The binder covered a patch of a nitroreductase domain-containing protein from Aspergillaceae, where a helical stretch rich in arginine and lysine lay beside a strand, a loop and a small hydrophobic ledge. All structures and binding effects described here were computed, and none was measured.

Target sequence: MSGSSTLLAALAGRRSYYALRRESPIPDSKIKSILNQIVLQTPSAFNSQTTRILVLLKQEHGKLWDIVKDSLLTRIGAERYQKTAPKIDGFRAAYGTVLFYEDQTVVADHKAKFASYAEHFEAWSEQTSGMHQLIAWTALETEGFGANLQHYNPIIDDKVASTFEVPAQWKLRAQLVFGVPEGGPPPPKEKKPLEELIRVVGDDSN

Starting minibinder, 74 residues: GSEDQDELIEKFEEIMEAYKAGELSIDELAAQLKELLEKFGINEDVIALYIVIAHEFDLDQSEIYYVLKKMGLI

The predicted pose of the binder on its target:
Amino acid sequence: MSGSSTLLAALAGRRSYYALRRESPIPDSKIKSILNQIVLQTPSAFNSQTTRILVLLKQEHGKLWDIVKDSLLTRIGAERYQKTAPKIDGFRAAYGTVLFYEDQTVVADHKAKFASYAEHFEAWSEQTSGMHQLIAWTALETEGFGANLQHYNPIIDDKVASTFEVPAQWKLRAQLVFGVPEGGPPPPKEKKPLEELIRVVGDDSN
Amino acid sequence: GSEDQDELIEKFEEIMEAYKAGELSIDELAAQLKELLEKFGINEDVIALYIVIAHEFDLDQSEIYYVLKKMGLI
């Protein structure tokens, strides 16, 4: 048993779960502790720490998905919304949503401070956002949650900001919906052969 | 109007069908959707239609995100 085995098992077990109950296998304080650790420990270019997280649980999570519903109803009408309603209702039925933001003032400051790298900071901001999303998803699922990632930005951003007092410079990147899964994991996805993905040079020929 | 929205939806669905059939790459999808949105005007109504139709065609979140990003919408 290697030192990496716990991490690799967590990674292998991370899947997209859509049928979720409003239930939590852990106290809210532990959810907060996990996410606090993640925002402090996940790397970012130049240690810029551009990622911001808003966590909405139970009733507050419900308000978020009501915002999404209302935005869609207003824009696409009730008839087409009926096709989407089961999906939105499903997300609303979960326990919570983690919203991932990138602080645009911090990005702009780093572009100015490190001018020779300025063109890269948007890409690096997206990269650290992806790292935070993966770690948060994986960590929550190891506690017994299922989760799935959504992108209803940009159509919800303003109403979410006014409802939850989100700072104007925070740019919404993703929504991770989580709750207790009602079923088992989805079927495995096909993967490319390893020889197409990794090449090891200098190994022992045992 | 609603006639314009119906035409937009029809064209979205045609483009999505071609993509799911393997006739378009993800970059060709993004380019055709961008052209379509520019023709009808980019606003939150048409963005919401894109997101909903993409979900109806079972595009995964990376495909949805990529196209929104290529169109400069996020």
């Amino acid at each position: 048993m290697s030192g990496s085995s716990t991490l690799l098992a967590a990674l292998a077990g991370r899947r997209s779960y859509y049928a979720l109950r409003r239930e939590s296998p852990i106290p809210d304080s532990k959810i907060k502790s996990i996410l606090n650790q993640i925002v402090l420990q996940t790397p970012s270019a130049f240690n810029s720490q551009t990622t911001r997280i808003l966590v909405l649980l139970k009733q507050e999570h419900g308000k978020l998905w009501d915002i999404v519903k209302d935005s869609l109803l207003t824009r696409i009408g009730a008839e087409r919304y009926q096709k989407t309603a089961p999906k939105i209702d499903g997300f609303r039925a979960a326990y919570g949503t983690v919203l991932f933001y990138e602080d645009q003032t911090v990005v702009a400051d780093h572009k100015a401070k490190f001018a020779s790298y300025a063109e890269h900071f948007e890409a690096w901001s997206e990269q650290t956002s992806g790292m935070h999303q993966l770690i948060a998803w994986t960590a929550l699922e190891t506690e017994g949650f299922g989760a799935n990632l959504q992108h209803y930005n940009p159509i919800i951003d303003d109403k979410v900001a006014s409802t939850f007092e989100v700072p104007a410079q925070w740019k919404l990147r993703a929504q991770l919906v989580f709750g207790v899964p009602e079923g088992g994991p989805p079927p495995p996805k096909e993967k490319k052969p390893l020889e197409e993905l990794i090449r090891v040079v200098g190994d022992d020929s045992n | 109007g609603s006639e314009d929205q119906d035409e937009l939806i029809e064209k979205f669905e045609e483009i999505m069908e071609a993509y799911k059939a393997g006739e378009l790459s993800i970059d060709e999808l993004a380019a055709q959707l961008k052209e379509l949105l520019e023709k009808f005007g980019i606003n939150e109504d048409v963005i919401a239609l894109y997101i909903v139709i993409a979900h109806e065609f079972d595009l995964d979140q990376s495909e949805i995100y990529y196209v929104l990003k290529k169109m400069g919408l996020i």

The binder's third helix lay against the target from Arg75 to Lys87 and across Tyr152, Pro154 and Ile155. Its fourth helix reached the target's Leu149 to His151, Glu126 and Arg173. Each trial added binder mutations to the incumbent, the best design up to that point.

Trial 1 put valine in place of both Ile9, in the first helix, and Leu73, in the tail. These had only grazed the target's Arg80 and Pro154, respectively. The model showed a gain in affinity, and this became the incumbent. Val9 remained marginal, but Val73 packed against Pro154. The shorter side chain may have fitted the proline ring better, though neither mutation was tested alone.

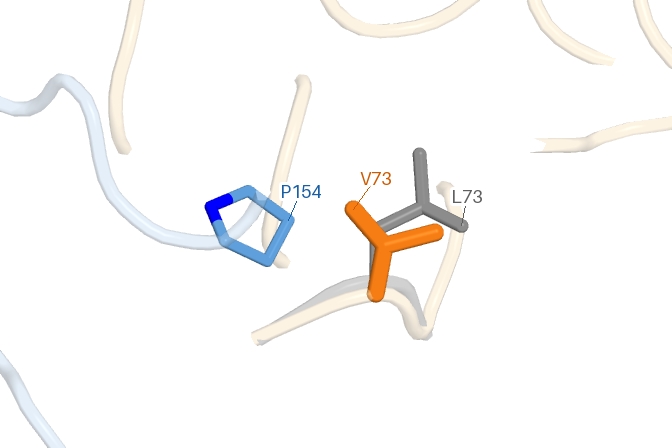
Valine in place of Leu73 near the target's Pro154, with the old side chain gray, the new one orange and target residues blue. The close-ups each come from a single predicted structure, whose polar contacts are dashed; the description keeps to bonds found in a majority of the models.

Trial 2 put phenylalanine in place of Asp45, which rested on the target's Arg75, and tyrosine in place of Glu56, which formed a salt bridge with its Arg80 and touched its Lys83. Predicted binding was far weaker, and the incumbent stayed. No reliable pose emerged. Trading acids for bulky rings probably suited this positively charged surface poorly.

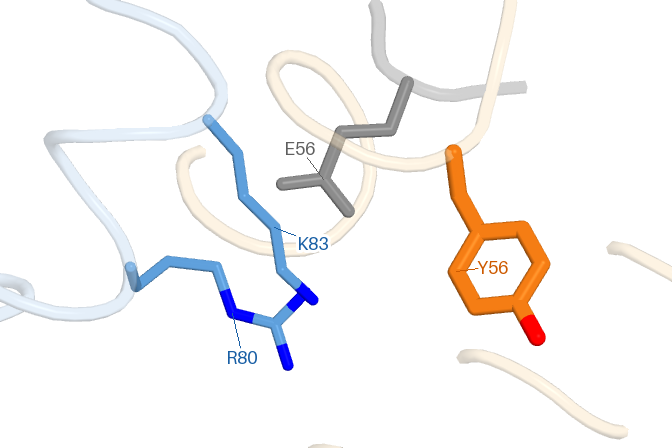
Tyrosine in place of Glu56, overlaid on the incumbent's pose, with the target's Arg80 and Lys83.

Trial 3 tested leucine in place of Ile53, which brushed the target's Arg80, and tyrosine in place of Lys69, which paired with its Glu126 but sat near its like-charged Arg173. The pair appeared binding-neutral in the model and was not kept. Leu53 stayed peripheral, Tyr69 found no stable partner, and the binder's His55 lost a hydrogen bond to the target's Lys87. Relief from repulsion may have offset the lost salt bridge.

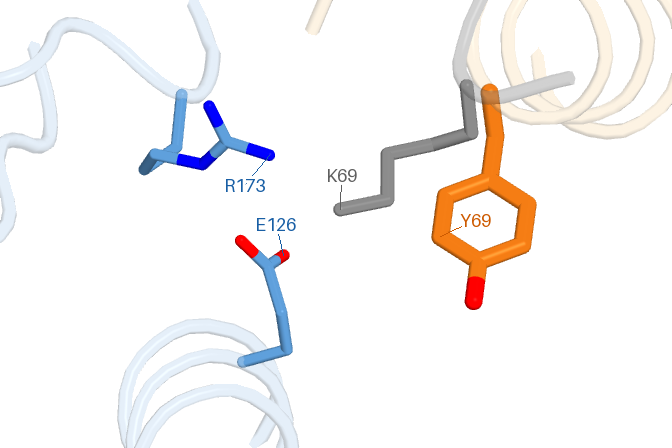
Tyrosine in place of Lys69, with the target's Glu126 and Arg173.

Trial 4 introduced serine in place of Ala21, glutamine in place of His55, alanine in place of Gln61 and glycine in place of Lys69. Ala21 had no target contact, and Lys69 had its salt bridge. His55 packed and hydrogen-bonded with the target's Lys87 and Tyr152, while Gln61 packed on its Leu149 and Gln150 and hydrogen-bonded to Gln150 and His151. Predicted affinity was compromised, and the set was dropped. Gln55 bonded to the target's Thr84 and Tyr152, but Ala61 scarcely reached the target, and Ser21 and Gly69 made no lasting contact. The binder's Tyr65 also lost its bond to the target's Glu126. A thinner polar network was a plausible cause.

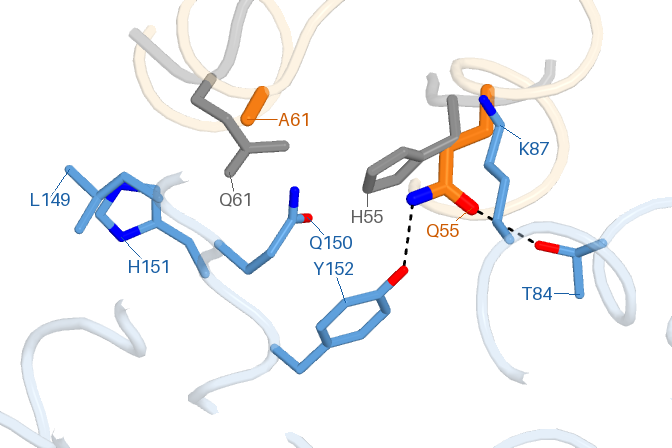
Glutamine in place of His55 and alanine in place of Gln61, with the target's Thr84, Lys87 and Leu149 to Tyr152.

Trial 5 put leucine in place of Glu44, which paired with the target's Arg75 but lay near its Asp158, and phenylalanine in place of His55, the partner of its Lys87 and Tyr152. The model showed a large loss in affinity, and the incumbent stood. The complex could not be placed with confidence. Phenylalanine lacks histidine's hydrogen-bonding nitrogens, which may have mattered, but this trial could not separate the mutations.

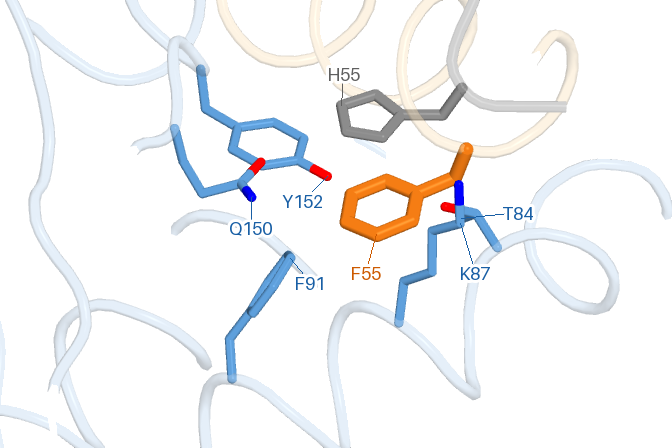
Phenylalanine in place of His55, overlaid on the incumbent's pose, with target residues including Lys87, Phe91 and Tyr152.

Trial 6 again removed the acid beside the target's Arg75 with leucine in place of Glu44, now with serine in place of Gln61, which contacted its Leu149 to His151. Predicted binding was about the same, so neither was adopted. Leu44 packed on the target's Arg75, Pro154 and Ile155, while Ser61 kept contact with Leu149 and a backbone hydrogen bond to His151. New packing may have balanced lost polar contacts. Since Leu44 was tolerated here, Phe55 became the likelier problem in trial 5.

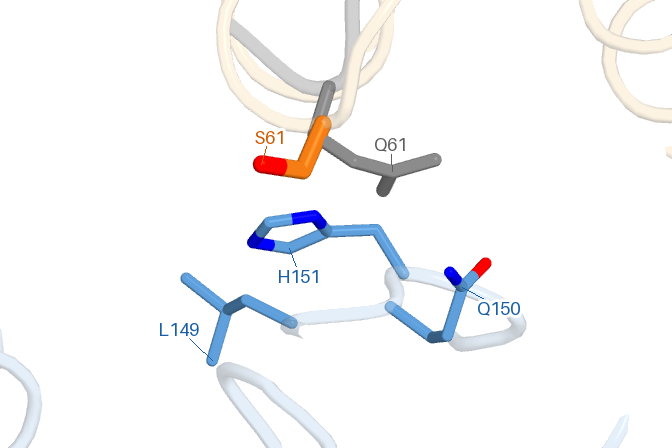
Serine in place of Gln61, with the target's Leu149, Gln150 and His151.

Trial 7 tested lysine in place of Glu13, a salt-bridge partner of the target's Arg80, and methionine in place of Ala48, which nestled against its Arg75 and Ile155. Together they appeared to disfavor predicted binding strongly and were discarded. No dependable pose was found. Charge repulsion at position 13, crowding at position 48, or both could have been responsible.

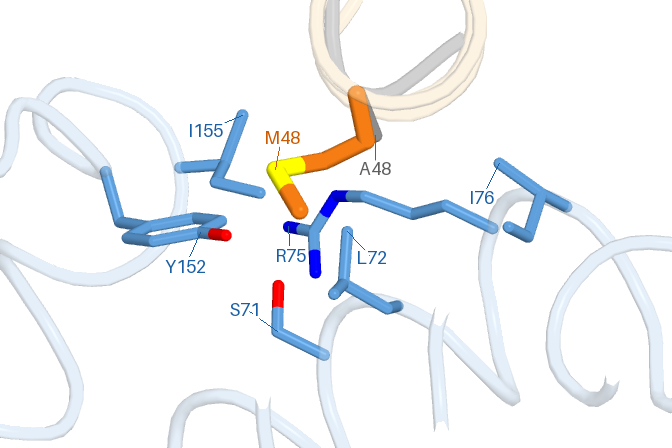
Methionine in place of Ala48, overlaid on the incumbent's pose, with target residues including Leu72, Arg75, Ile76 and Ile155.

Trial 8 combined leucine in place of Glu44, phenylalanine in place of Tyr50, aspartate in place of Glu56 and leucine in place of Val67. Glu44 and Glu56 paired with the target's Arg75 and Arg80, respectively, and the others had no steady contact. Computed affinity improved, and all four mutations were carried forward. Leu44 again packed on the target's Arg75, Pro154 and Ile155, Asp56 paired with its Lys83, and Phe50 and Leu67 stayed off the interface. The binder's Gln5 gained hydrogen bonds to the target's Arg80 and Arg75 backbone, while Glu13 lost its salt bridge. Covering the hydrophobic ledge while keeping an acid near the basic helix may have helped.

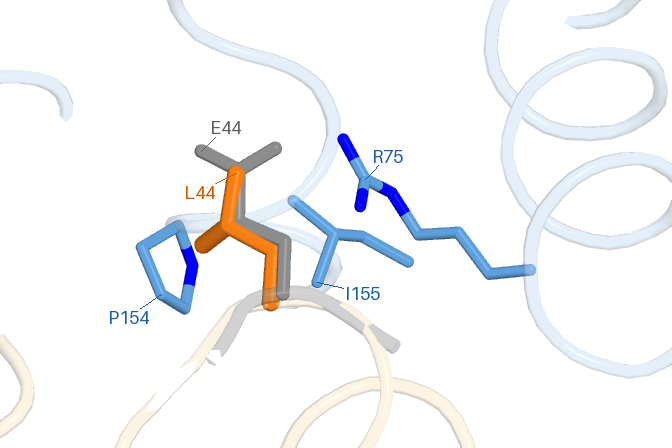
Leucine in place of Glu44, with the target's Arg75, Pro154 and Ile155.

Trial 9 introduced glutamate in place of Asp6, threonine in place of Ile51, tyrosine in place of His55 and leucine in place of Ile64. On the target, Asp6 paired with Arg80, Ile51 packed on Tyr152 and Ile155, His55 bonded to Lys87 and Tyr152, and Ile64 grazed His151. The model showed a large loss in affinity, and none was kept. Glu6 and Leu64 preserved the old contacts, but Thr51 no longer reached Ile155, and Tyr55 merely packed on Lys87. The damage probably came from these central positions.

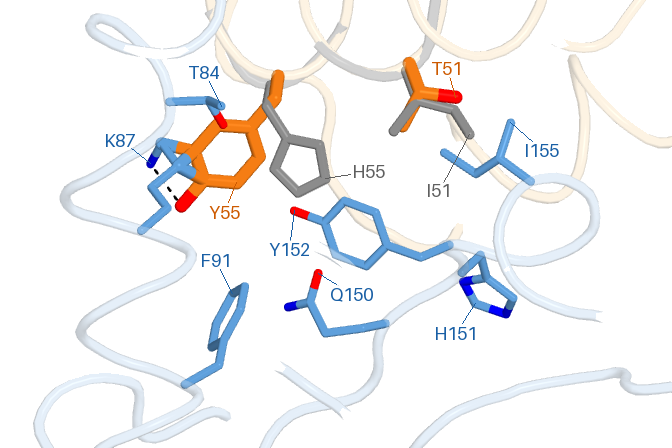
Tyrosine in place of His55 and threonine in place of Ile51, with target residues including Lys87, Tyr152 and Ile155.

Trial 10 put aspartate in place of Gln61, which held the target's Leu149 to His151, and serine in place of Lys69, the partner of its Glu126. Predicted binding was weaker, and the incumbent remained. Asp61 bonded to the target's Tyr18 and Gln150 but let go of Leu149 and His151, and Ser69 had no steady contact. Since the lysine had seemed dispensable in trial 3, losing the hold on His151 was the likelier cause.

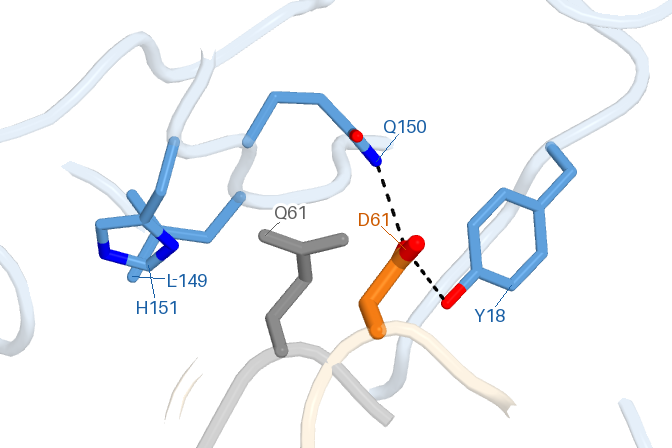
Aspartate in place of Gln61, with the target's Tyr18, Leu149, Gln150 and His151.

Trial 11 tested glutamate in place of Lys39, in the second helix, and asparagine in place of Val46, in the third. Neither original residue had a steady target contact. The pair appeared to favor predicted binding and entered the incumbent. The new residues also stayed off the target, and the binder's Gln5 lost its packing on the target's Arg80, so the contacts did not explain the gain.

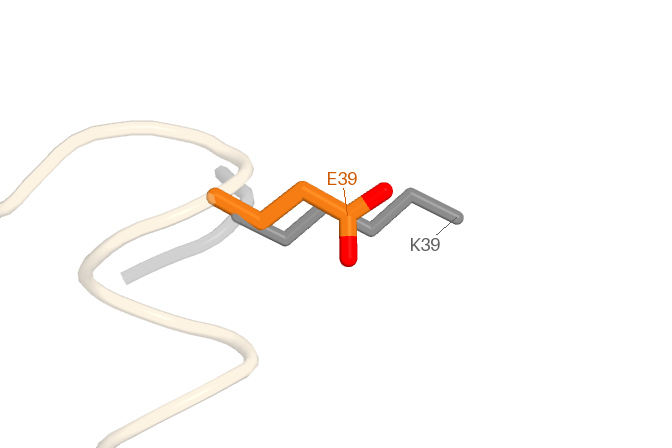
Glutamate in place of Lys39, with no target residue close enough to draw.

Trial 12 put proline in place of Asp45, now salt-bridged to the target's Arg75, and valine in place of Leu68, which skimmed its His151, Asn153 and Pro154. Computed affinity was badly compromised, and both were rejected. Pro45 still touched Arg75 but could not pair with its charge, and Val68 lost contact. The missing salt bridge was a plausible contributor.

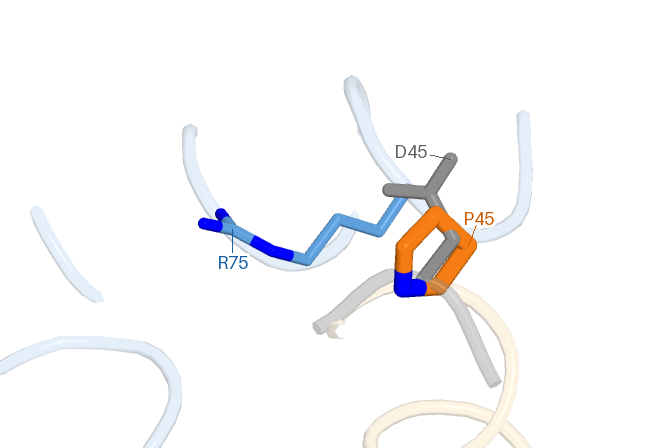
Proline in place of Asp45, with the target's Arg75.

Trial 13 introduced tyrosine in place of Asp56, by then only brushing the target's Lys83, and asparagine in place of Gln61, the partner of its Gln150 and His151. The model showed a steep loss in affinity, leaving the incumbent unchanged. Tyr56 packed on the target's Lys83 and bonded to its Arg80 backbone, while Asn61 kept only packing on Leu149. The shorter amide apparently missed glutamine's partners, though Tyr56, also present in trial 2, remained suspect.

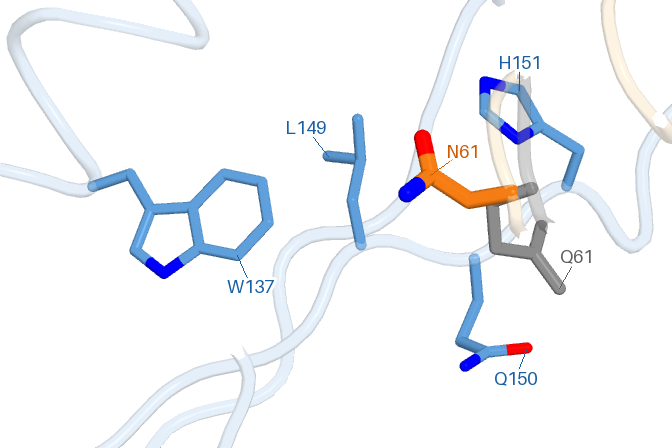
Asparagine in place of Gln61, with the target's Trp137, Leu149, Gln150 and His151.

Trial 14 put glycine in place of Ile47, which packed on the target's Pro154 and Ile155, and alanine in place of Val73, which also covered Pro154. Predicted binding was much weaker, and neither was retained. Gly47 hardly touched Ile155, and Ala73 hardly touched Pro154. The ledge probably lost needed cover, and glycine may also have loosened the helix.

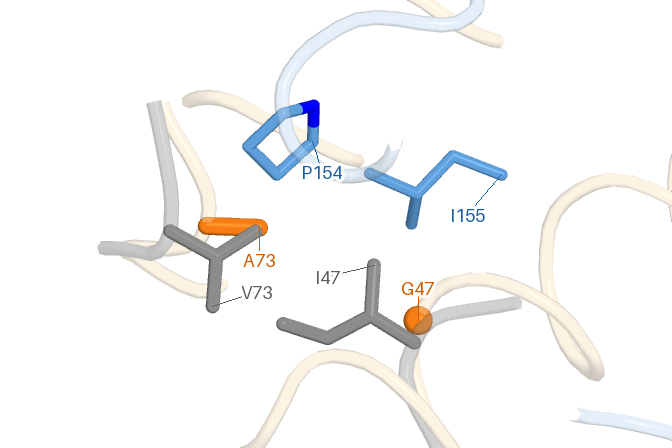
Glycine in place of Ile47 and alanine in place of Val73, with the target's Pro154 and Ile155.

Trial 15 tested threonine in place of Ile64, at the edge of the target's His151, and tyrosine in place of Val73, on its Pro154. The pair appeared strongly unfavorable to predicted binding and was set aside. Thr64 lost contact, and Tyr73 only grazed Pro154. Like leucine and alanine, tyrosine seemed to fit there less well than valine, though polar Thr64 might also have disturbed the binder's own packing.

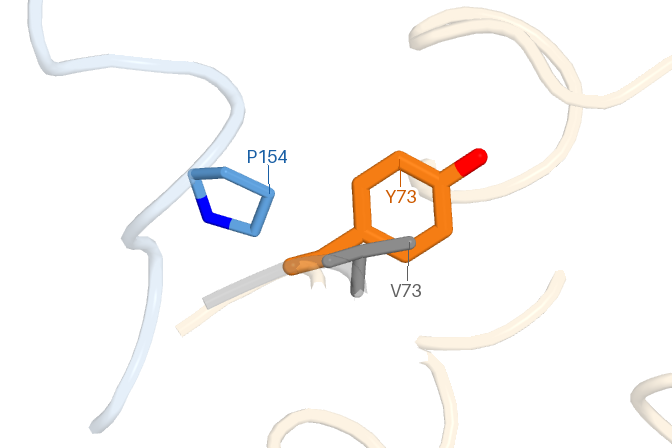
Tyrosine in place of Val73, with the target's Pro154.

Trial 16 put valine in place of Leu44, which lay on the target's Arg75 and Pro154, and glutamine in place of Leu49, which packed on its Ile76. Modelled affinity was compromised, and the incumbent held. Val44 kept Arg75 but traded Pro154 for Ile155, while Gln49 kept Ile76 and hydrogen-bonded to the target's Arg80. That bond apparently did not repay the reduced hydrophobic bulk.

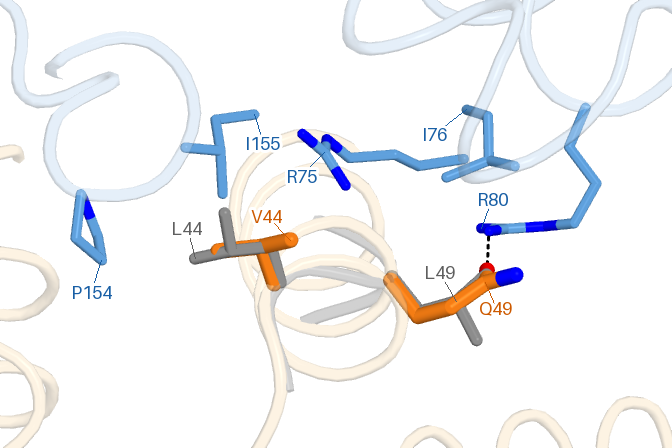
Valine in place of Leu44 and glutamine in place of Leu49, with the target's Arg75, Ile76, Arg80, Pro154 and Ile155.

Trial 17 combined valine in place of Asp45, methionine in place of His55, glutamate in place of Lys69 and alanine in place of Val73. The originals engaged the target's Arg75, Lys87 and Tyr152, Glu126, and Pro154, in that order. The model showed a loss in affinity, and the set was not kept. Val45 and Met55 retained packing without their polar bonds, Glu69 had no steady partner, and Ala73 scarcely met Pro154. A new salt bridge from the binder's Asp60 to the target's Lys189 apparently fell short of compensating.

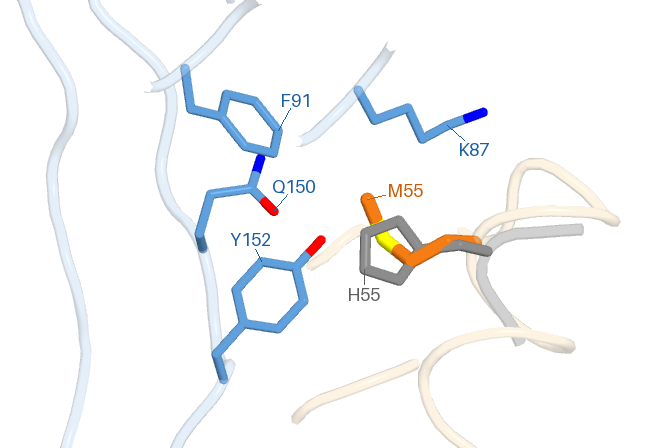
Methionine in place of His55, with the target's Lys87, Phe91, Gln150 and Tyr152.

The best design overall came from trial 11 and carried Val9, Glu39, Leu44, Asn46, Phe50, Asp56, Leu67 and Val73. It was predicted to bind far better than the starting design, with a confidently modelled interface.

Final sequence: GSEDQDELVEKFEEIMEAYKAGELSIDELAAQLKELLEEFGINLDNIALFIVIAHDFDLDQSEIYYLLKKMGVI

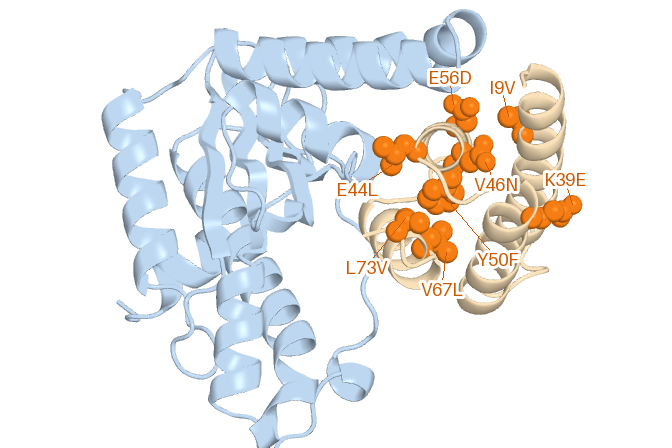
The final complex, with the target pale blue, the binder pale orange and side chains that differ from the start as orange spheres.

Because mutations always came in groups, the lessons for single positions remained inferences. The predictions favored aliphatic cover for the target's Pro154, Ile155, Tyr152 and Ile76, supplied by the binder's Leu44, Ile47, Leu49, Ile51, Val52 and Val73, with a small Ala48 among them. They favored acidic or polar partners for the target's Arg75 and Arg80, namely Asp45, Asp6 and Gln5. They also favored His55 for hydrogen bonds to the target's Lys87 and Tyr152, and Gln61 for its Gln150 and His151, although serine at 61 was tolerated alongside Leu44. The binder's Tyr65 bonded to the target's Glu126 and Arg173 but was never varied, while Lys69 appeared replaceable by tyrosine. The changes to avoid, on these predictions, were aromatic rings at binder positions 45, 56 and 73, any of the tested replacements for Asp45 or His55, added bulk at 48 together with a positive charge at 13, and smaller or more polar side chains on the hydrophobic face.